# Substitutions in a nanobody modelled against a HAD domain-containing protein

Target, a HAD domain-containing protein from Galactobacillus timonensis: MKEQFAVLYLKRRMAWNRKKGKEDNLLFLDFDGVINTFDDDAKKNYQMPSHRCMKNLNQLCHDRHLKIVISSSWRYDGIENCEKYLREGGLDPDIEIVGTTPKMDFKGRPAEILQYVTKEKDLTGFLIVDDLPMDYLSAFAYRTDFEKGLDQEALQTLEKIRWE

Starting nanobody (numbered sequentially, not by an antibody scheme): QVQLQESGGGLVQPGGSLRLSCIASGRTFSGYTMGWFRQVPGKERTFVSGIKLIDDKTYYVNSVKGRFTISRDRAKNTVYLQMNSLKPEDTAVYYCAAFRFAPFGQYWGQGTQVTVSS

Folding the sequences together gives this model.
């Protein structure tokens, strides 16, 4: 209920920012079950994300002008290891990685993302890719199948999500 | 010296149950995923189930969802795979693994045979 009002306010603020000509679009990116599906990476010793998922990630970020915020529990060791994983996995160098969500014990993934977007005053849009349900943020999210990850179907759906 | 030691494999009839255990030693695995892969002769090793040790989030391939349950005992540094409703297609060598992205690497156990046969 409180979160539903926060989401309504967030949508209004984003619409106002777009009307003012701002562009600040974010992708909240989980790793496991999104850019790695473990089976694709068995031969690579879990050292590299899936090539097919990374191709789609690059395309999505270019098409929707997205900057990446890490929402994965991989972020608990700091952003540097997450950045290395993404870049060595083929994330295009012009795609920015701008932060990590806060860790909020007992609140879950949607609350961590909501806190980040609430602080992002110039935000104009965002997407979430995660294999967990996003509850009150589900309109901004694609929930991956753990075995498929960020496949072509996920990409096509994410390209069509509207922020209005 | 890092070591992963599996136990609990064996011969069981279809519909039966087994519990695999994997004891980890020799380092801290707090940022790792631990779990099981399986391999049938002549085929590549494939992921079965895992648990992230930082937050206990679990993963299952679709073919085992509802039948297998992964869990862990933090005090014993042990991860368990409860395998119920076993089918002949579950027959494989099961390898415990602990894995994380570079530079942290990955570790493998020696394997334990699971055979599901009439």
């Amino acid at each position: 209920m409180k979160e539903q009002f926060a989401v309504l306010y967030l949508k209004r603020r984003m619409a106002w920012n777009r009307k003012k000509g701002k562009e600040d679009n974010l992708l909240f990116l989980d790793f496991d079950g999104v850019i790695n599906t473990f089976d694709d990476d068995a031969k690579k010793n879990y050292q590299m994300p899936s090539h097919r998922c990374m191709k789609n990630l690059n395309q999505l970020c270019h098409d929707r002008h997205l900057k990446i915020v890490i929402s994965s529990s991989w972020r608990y060791d700091g952003i540097e290891n997450c950045e290395k994983y993404l870049r060595e996995g083929g994330l295009d160098p012009d795609i920015e990685i701008v932060g990590t969500t806060p860790k909020m014990d007992f609140k879950g993934r949607p609350a961590e993302i909501l806190q980040y977007v609430t602080k992002e005053k110039d935000l104009t849009g965002f997407l979430i890719v995660d294999d967990l349900p996003m509850d009150y943020l589900s309109a901004f999210a694609y929930r991956t199948d753990f075995e498929k990850g960020l496949d072509q179907e996920a990409l096509q759906t994410l390209e069509k999500i509207r922020w209005e | 010296q890092v070591q992963l030691q599996e136990s609990g494999g064996g011969l069981v009839q279809p519909g039966g149950s087994l519990r695999l255990s994997c004891i980890a030693s020799g380092r801290t695995f707090s940022g790792y995923t631990m779990g099981w892969f399986r391999q049938v002769p002549g085929k590549e090793r494939t992921f079965v189930s895992g648990i992230k040790l930082i937050d206990d989030k679990t993963y299952y391939v679709n073919s085992v969802k509802g039948r297998f349950t992964i869990s862990r005992d933090r005090a014993k540094n042990t991860v368990y795979l409860q395998m119920n409703s076993l089918k002949p297609e579950d027959t494989a060598v099961y390898y415990c693994a602990a894995f994380r992205f570079a530079p942290f690497g990955q570790y493998w156990g020696q394997g334990t045979q699971v055979t599901v046969s009439s």

All structures and binding effects described here were predicted from computer-generated interfaces, not measured.

## K57M

The CDR2 substitution K57M was predicted to weaken binding relative to the starting design. Binder K57 had formed a salt bridge with target D131 and rested against L132. Methionine keeps a long, flexible chain but has no charge, so losing the ion pair was a plausible cause, although the mutant could not be placed reliably on the target.

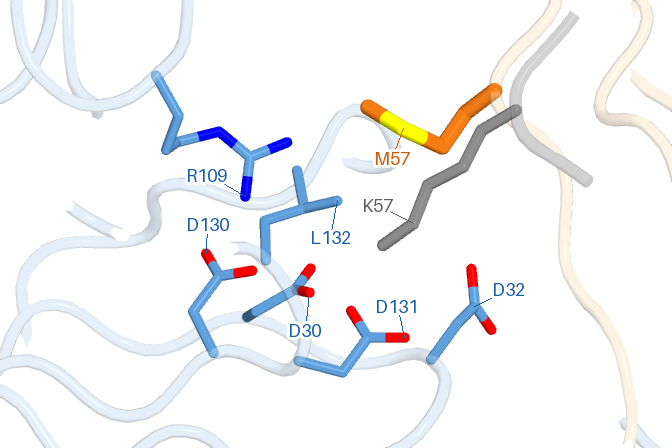
K57M near target D30, D131 and L132, with the old side chain in gray, the new one in orange and target residues in blue. In every panel, a dashed line is a polar contact in that particular model; the description keeps to bonds found in a majority of the models.

## D55K

Predicted binding was reduced by D55K, also in CDR2. Binder D55 had only grazed target S73, and the mutant's pose was uncertain, so the contacts offered no explanation. Repulsion between the new lysine and nearby target R109 was one possibility. The starting design remained the current lead.

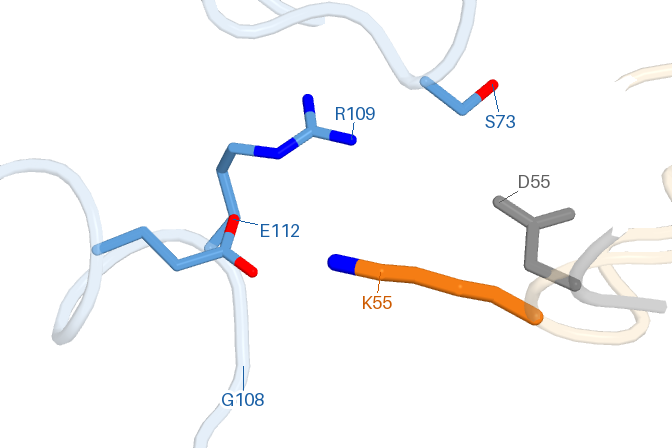
D55K near target S73, R109 and E112.

## K52N, F101P and A102V

Combining K52N in CDR2 with F101P and A102V in CDR3 gave a much better predicted binder, which became the current lead. N52 kept the lysine's hydrogen bond to target S73 but gave up its salt bridge with D32. Like the phenylalanine, P101 lay against target W74 and Y85, while exchanging N81 for Q47. V102 lost the alanine's backbone hydrogen bond to target Q47 and met K84 and Y85.

The pose shifted, bringing binder F37 onto target Y46 and letting binder D55 hydrogen-bond to S73. A stiffer, branched CDR3 tip may have fitted the aromatic surface better, but no substitution could be credited alone.

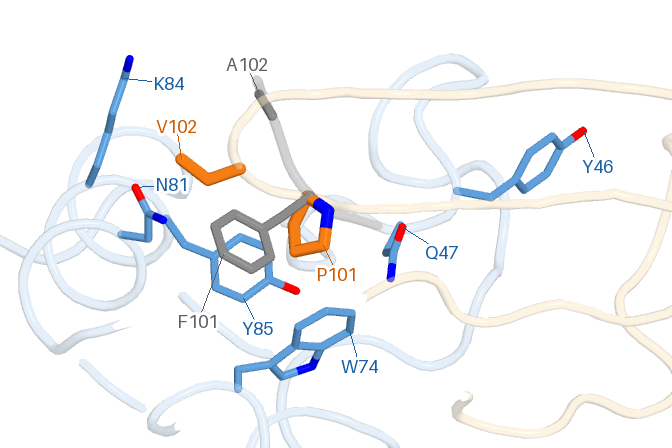
F101P and A102V among target Q47, W74, K84 and Y85.

## G31R, Y32F and G105E

Together, G31R and Y32F in CDR1 and G105E in CDR3 were predicted to strengthen binding, and all were carried forward. Glycine 31 had scarcely reached target W74 and D77, whereas R31 formed a salt bridge with D77, as did binder R100. F32 only brushed target W74, and position 105 made no lasting contact before or after. Positive charge around this aspartate was a plausible source of the gain, though G31R was not tested separately.

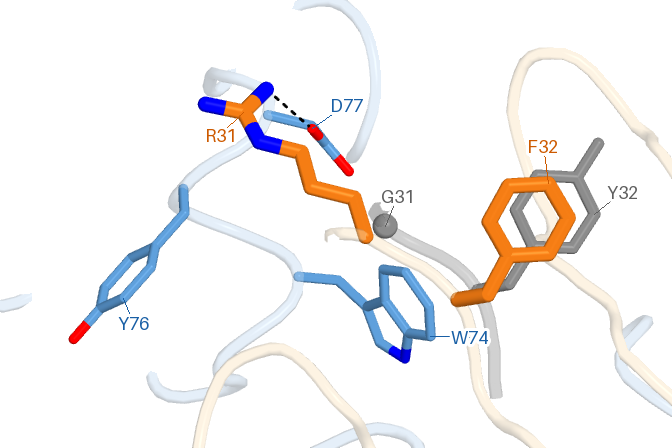
G31R and Y32F beside target W74, Y76 and D77.

## D55E, K57R and Y59E

The CDR2 mutant carrying D55E, K57R and Y59E was expected to be a much weaker binder than the current lead. E55 still bonded to target S73 and added a salt bridge with R109. R57 retained the lysine's pairing with target D30 and D131 and added D130, but approached the like-charged R109. E59 lost the tyrosine's hydrogen bond to target D32 and sat close to D131. Repulsion at these sites may have outweighed the new salt bridges.

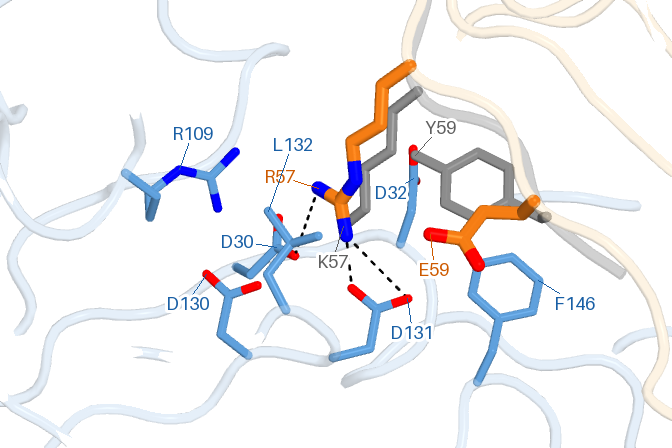
K57R and Y59E near target D30, D32, R109, D131 and F146.

## T33K, R100I and P101A

Predicted binding was sharply reduced by T33K in CDR1 with R100I and P101A in CDR3. K33 left the threonine's contact with target F38 to pair with D32 and hydrogen-bond to Q47. I100 lost the arginine's salt bridge with target D77, its contact with W74 and its backbone bond to Q47, while the smaller A101 no longer reached Y85. The new polar contacts apparently could not make up for a less firmly seated CDR3.

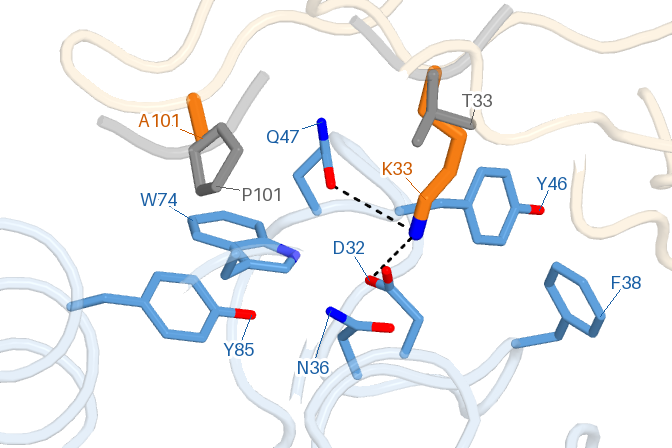
T33K and P101A near target D32, F38, Q47, W74 and Y85.

## N52L, K57H and F104L

A far poorer predicted binder resulted from N52L and K57H in CDR2 with F104L in CDR3. Leucine 52 could not make the asparagine's hydrogen bond to target S73. H57, shorter than lysine and mostly neutral, stayed against target L132 but lost the salt bridges with D30 and D131. L104 left target N45 and only skimmed M48. As with K57M, the result suggested that this acidic patch favors a positive charge.

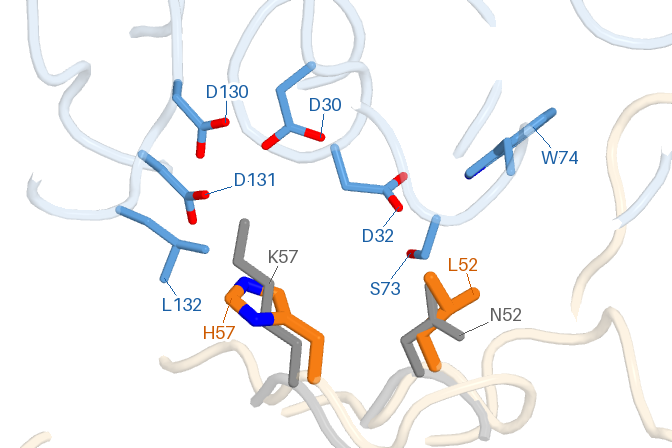
K57H and N52L near target D30, S73, D131 and L132.

## D55S, Y59D and P101I

D55S and Y59D in CDR2, with P101I in CDR3, were predicted to weaken binding greatly. In the current lead, D55 bonded to target S73, Y59 lay against D32 and F146, and P101 met Q47, W74 and Y85. No dependable pose emerged for the mutant, so its contacts were unknown. An aspartate at 59 may have been repelled by the target's acidic residues, as suspected for glutamate.

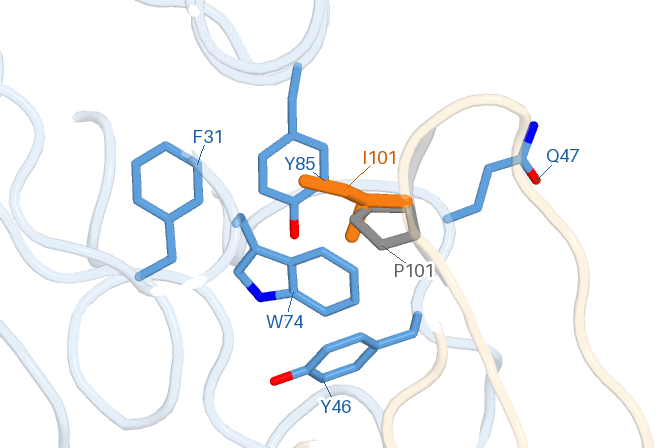
P101I near target Q47, W74 and Y85.

## P101W, F104Y and Q106S

The CDR3 substitutions P101W, F104Y and Q106S made a much poorer predicted binder. W101 kept the proline's partners and added target Y46, Y104 moved from target N45 to Y46 and Q47, and S106 lost the glutamine's faint contacts. Elsewhere, binder I54 parted from target W74, and binder R45 lost its backbone bond to Y46. The bulkier loop may have displaced other parts of the interface.

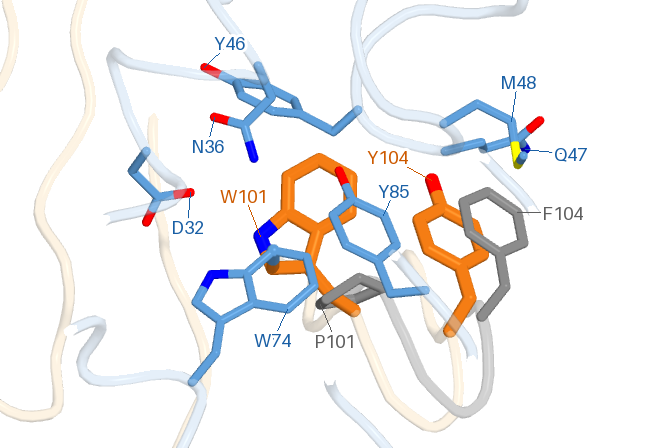
P101W and F104Y near target Y46, Q47, W74 and Y85.

## R31F, D55K and F99S

With R31F, D55K and F99S, one in each CDR, the nanobody was expected to be a far weaker binder. The replaced residues had supplied a salt bridge to target D77, a hydrogen bond to S73, and aromatic packing against F38 and Q47, respectively. The mutant's placement was too uncertain to interpret, although D55K alone had already been unfavorable in the starting design.

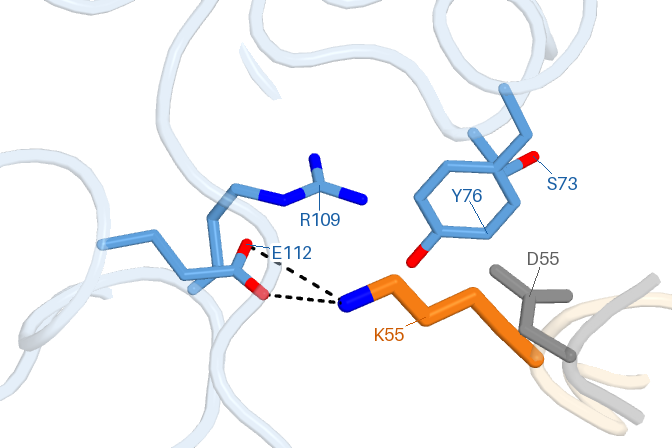
D55K near target S73, Y76 and R109.

## R31A, D55E and Y59H

Predicted binding was reduced when R31A in CDR1 accompanied D55E and Y59H in CDR2. Alanine 31 lost the salt bridge with target D77, while E55 again kept S73 and paired with R109. H59 stayed against target F146 but hydrogen-bonded to D131 in place of D32. Keeping a neutral ring at 59 might explain why the loss was smaller than in the Y59E mutant, though their other substitutions differed.

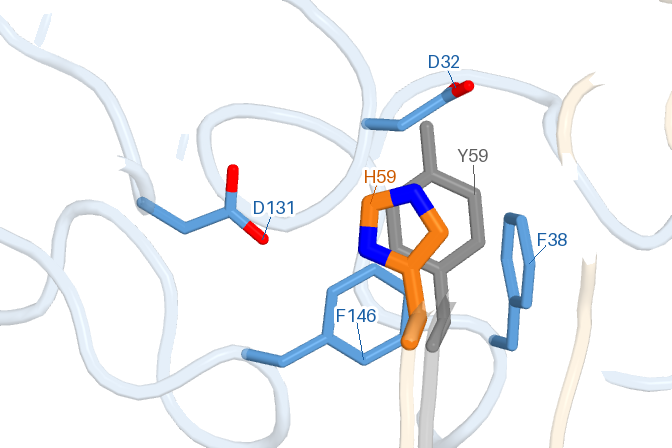
Y59H near target D32, D131 and F146.

## R31Y, N52S and F99M

R31Y, N52S and F99M, spread across the CDRs, were predicted to weaken binding. Y31 lay against target Y76 and D77 without the arginine's salt bridge, and the shorter S52 no longer hydrogen-bonded to target S73. M99 kept the phenylalanine's contact with target F38 but traded Q47 for Y46. The new packing seemed a poor exchange for the lost polar bonds.

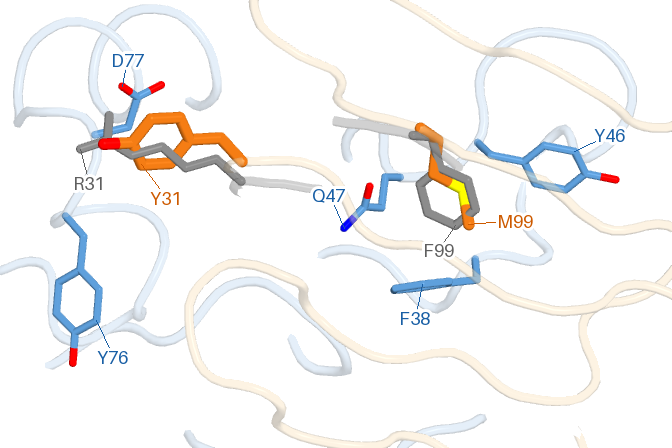
F99M and R31Y near target F38, Y46, Y76 and D77.

## R31K, T33L and D55L

The mutant with R31K and T33L in CDR1 and D55L in CDR2 was a poorer predicted binder. K31 preserved the salt bridge with target D77, and L33 the contact with F38. L55 still touched target S73 but could not hydrogen-bond to it. Farther away, binder N62 separated from target E147, and binder Y59 lost its bond to D32. These losses may have mattered more than the conserved charge at 31.

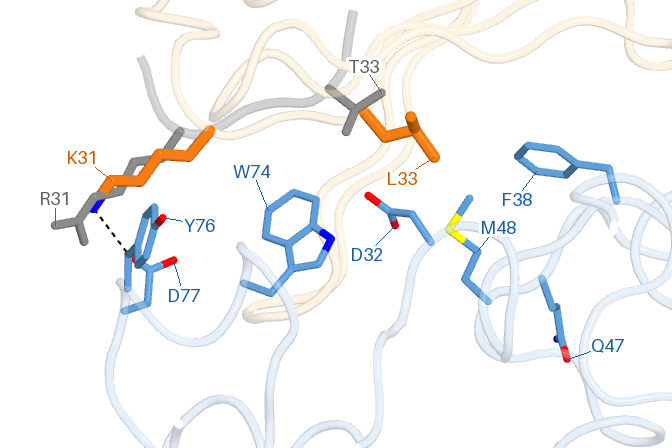
T33L and R31K near target F38, W74 and D77.

## F99L, P101V and Q106S

Predicted binding was greatly reduced by F99L, P101V and Q106S in CDR3. L99 kept target Q47 but exchanged F38 for Y46, V101 had the same partners as proline, and S106 made no lasting contact. Binder T33 also left target F38. These modest changes did not readily explain so large a loss, although the loop may have depended on proline's rigidity.

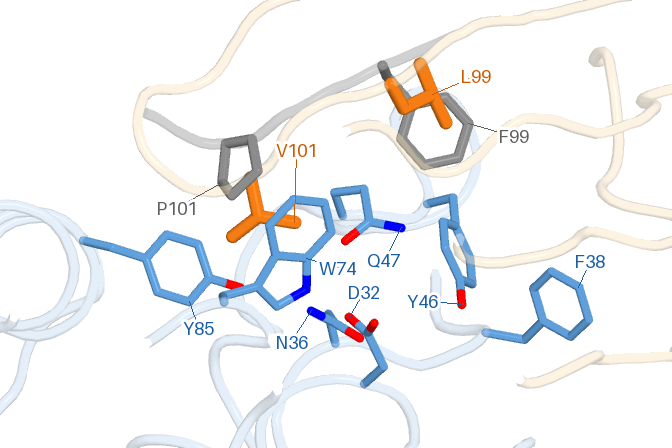
P101V and F99L near target F38, Y46, W74 and Y85.

## F104G

Predicted binding was essentially unchanged by F104G in CDR3, and the current lead kept its phenylalanine. That ring had rested against target N45, whereas glycine made a backbone hydrogen bond to Q47. Target Y46 lost contact with binder F37 but gained F99. The ring thus appeared dispensable in this background, perhaps because gains and losses balanced.

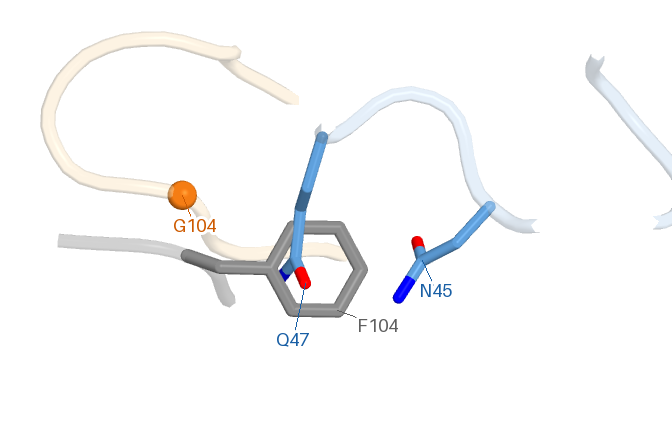
F104G beside target N45 and Q47.

## P103L

The CDR3 substitution P103L was predicted to strengthen binding and was carried forward. Proline had made no persistent contact, while leucine lay against target D77 and N81. Binder V102 also reached target F31, binder F99 met Y46, and binder T33 moved from F38 to W74, although binder Y59 lost its hydrogen bond to D32. The longer side chain and freer backbone probably let the loop settle against the target's helices.

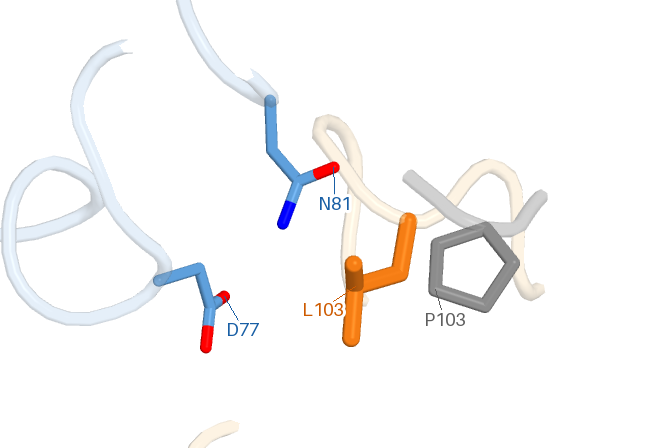
P103L beside target D77 and N81.

## Final design

The best design overall carried G31R, Y32F, K52N, F101P, A102V, P103L and G105E. It had a confidently modelled interface and was expected to be a much stronger binder than the starting nanobody.

Final sequence: QVQLQESGGGLVQPGGSLRLSCIASGRTFSRFTMGWFRQVPGKERTFVSGINLIDDKTYYVNSVKGRFTISRDRAKNTVYLQMNSLKPEDTAVYYCAAFRPVLFEQYWGQGTQVTVSS

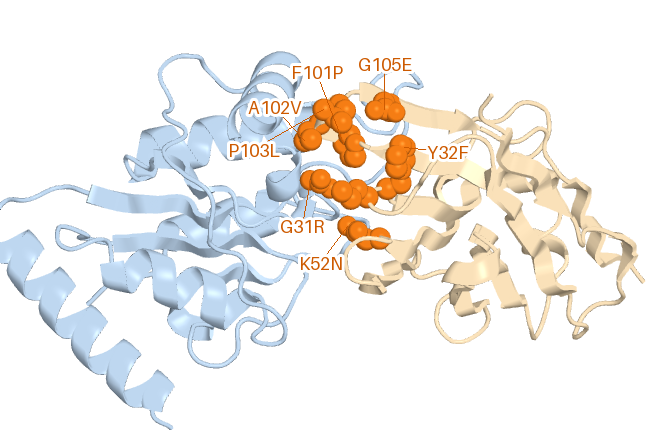
The final complex, with the target in pale blue, the binder in pale orange and side chains that differ from the start as orange spheres.

## What the predictions favor

On the target's helical surface around W74, N81 and Y85, the predictions favored a nonpolar CDR3 tip of P101, V102 and L103. Leucine 103 was the only gain isolated by a single substitution, and every mutant that replaced P101 fared much worse, though always alongside other changes. Aromatic binder residues F37, F47, Y59 and F99 covered target F38, Y46 and F146. Binder F104, earlier dispensable, lay against target M48, K84, Y85 and E88 in the final model.

The target's acidic sites favored positive partners, with binder K57 at D30 and D131, and binder R31 and R100 at D77. Hydrogen bonds ran from binder N52 to target S73, from N62 to target D145 and E147, and from the CDR3 backbone to target Q47.

The predictions argued against neutral residues at binder position 57 and against replacing D55, particularly with lysine. On evidence from combined substitutions only, they also disfavored acidic residues at 59, loss of the charge at 31 or 100, and replacement of N52 or F99. New salt bridges did not ensure better predicted binding when they came with nearby like charges or lost packing.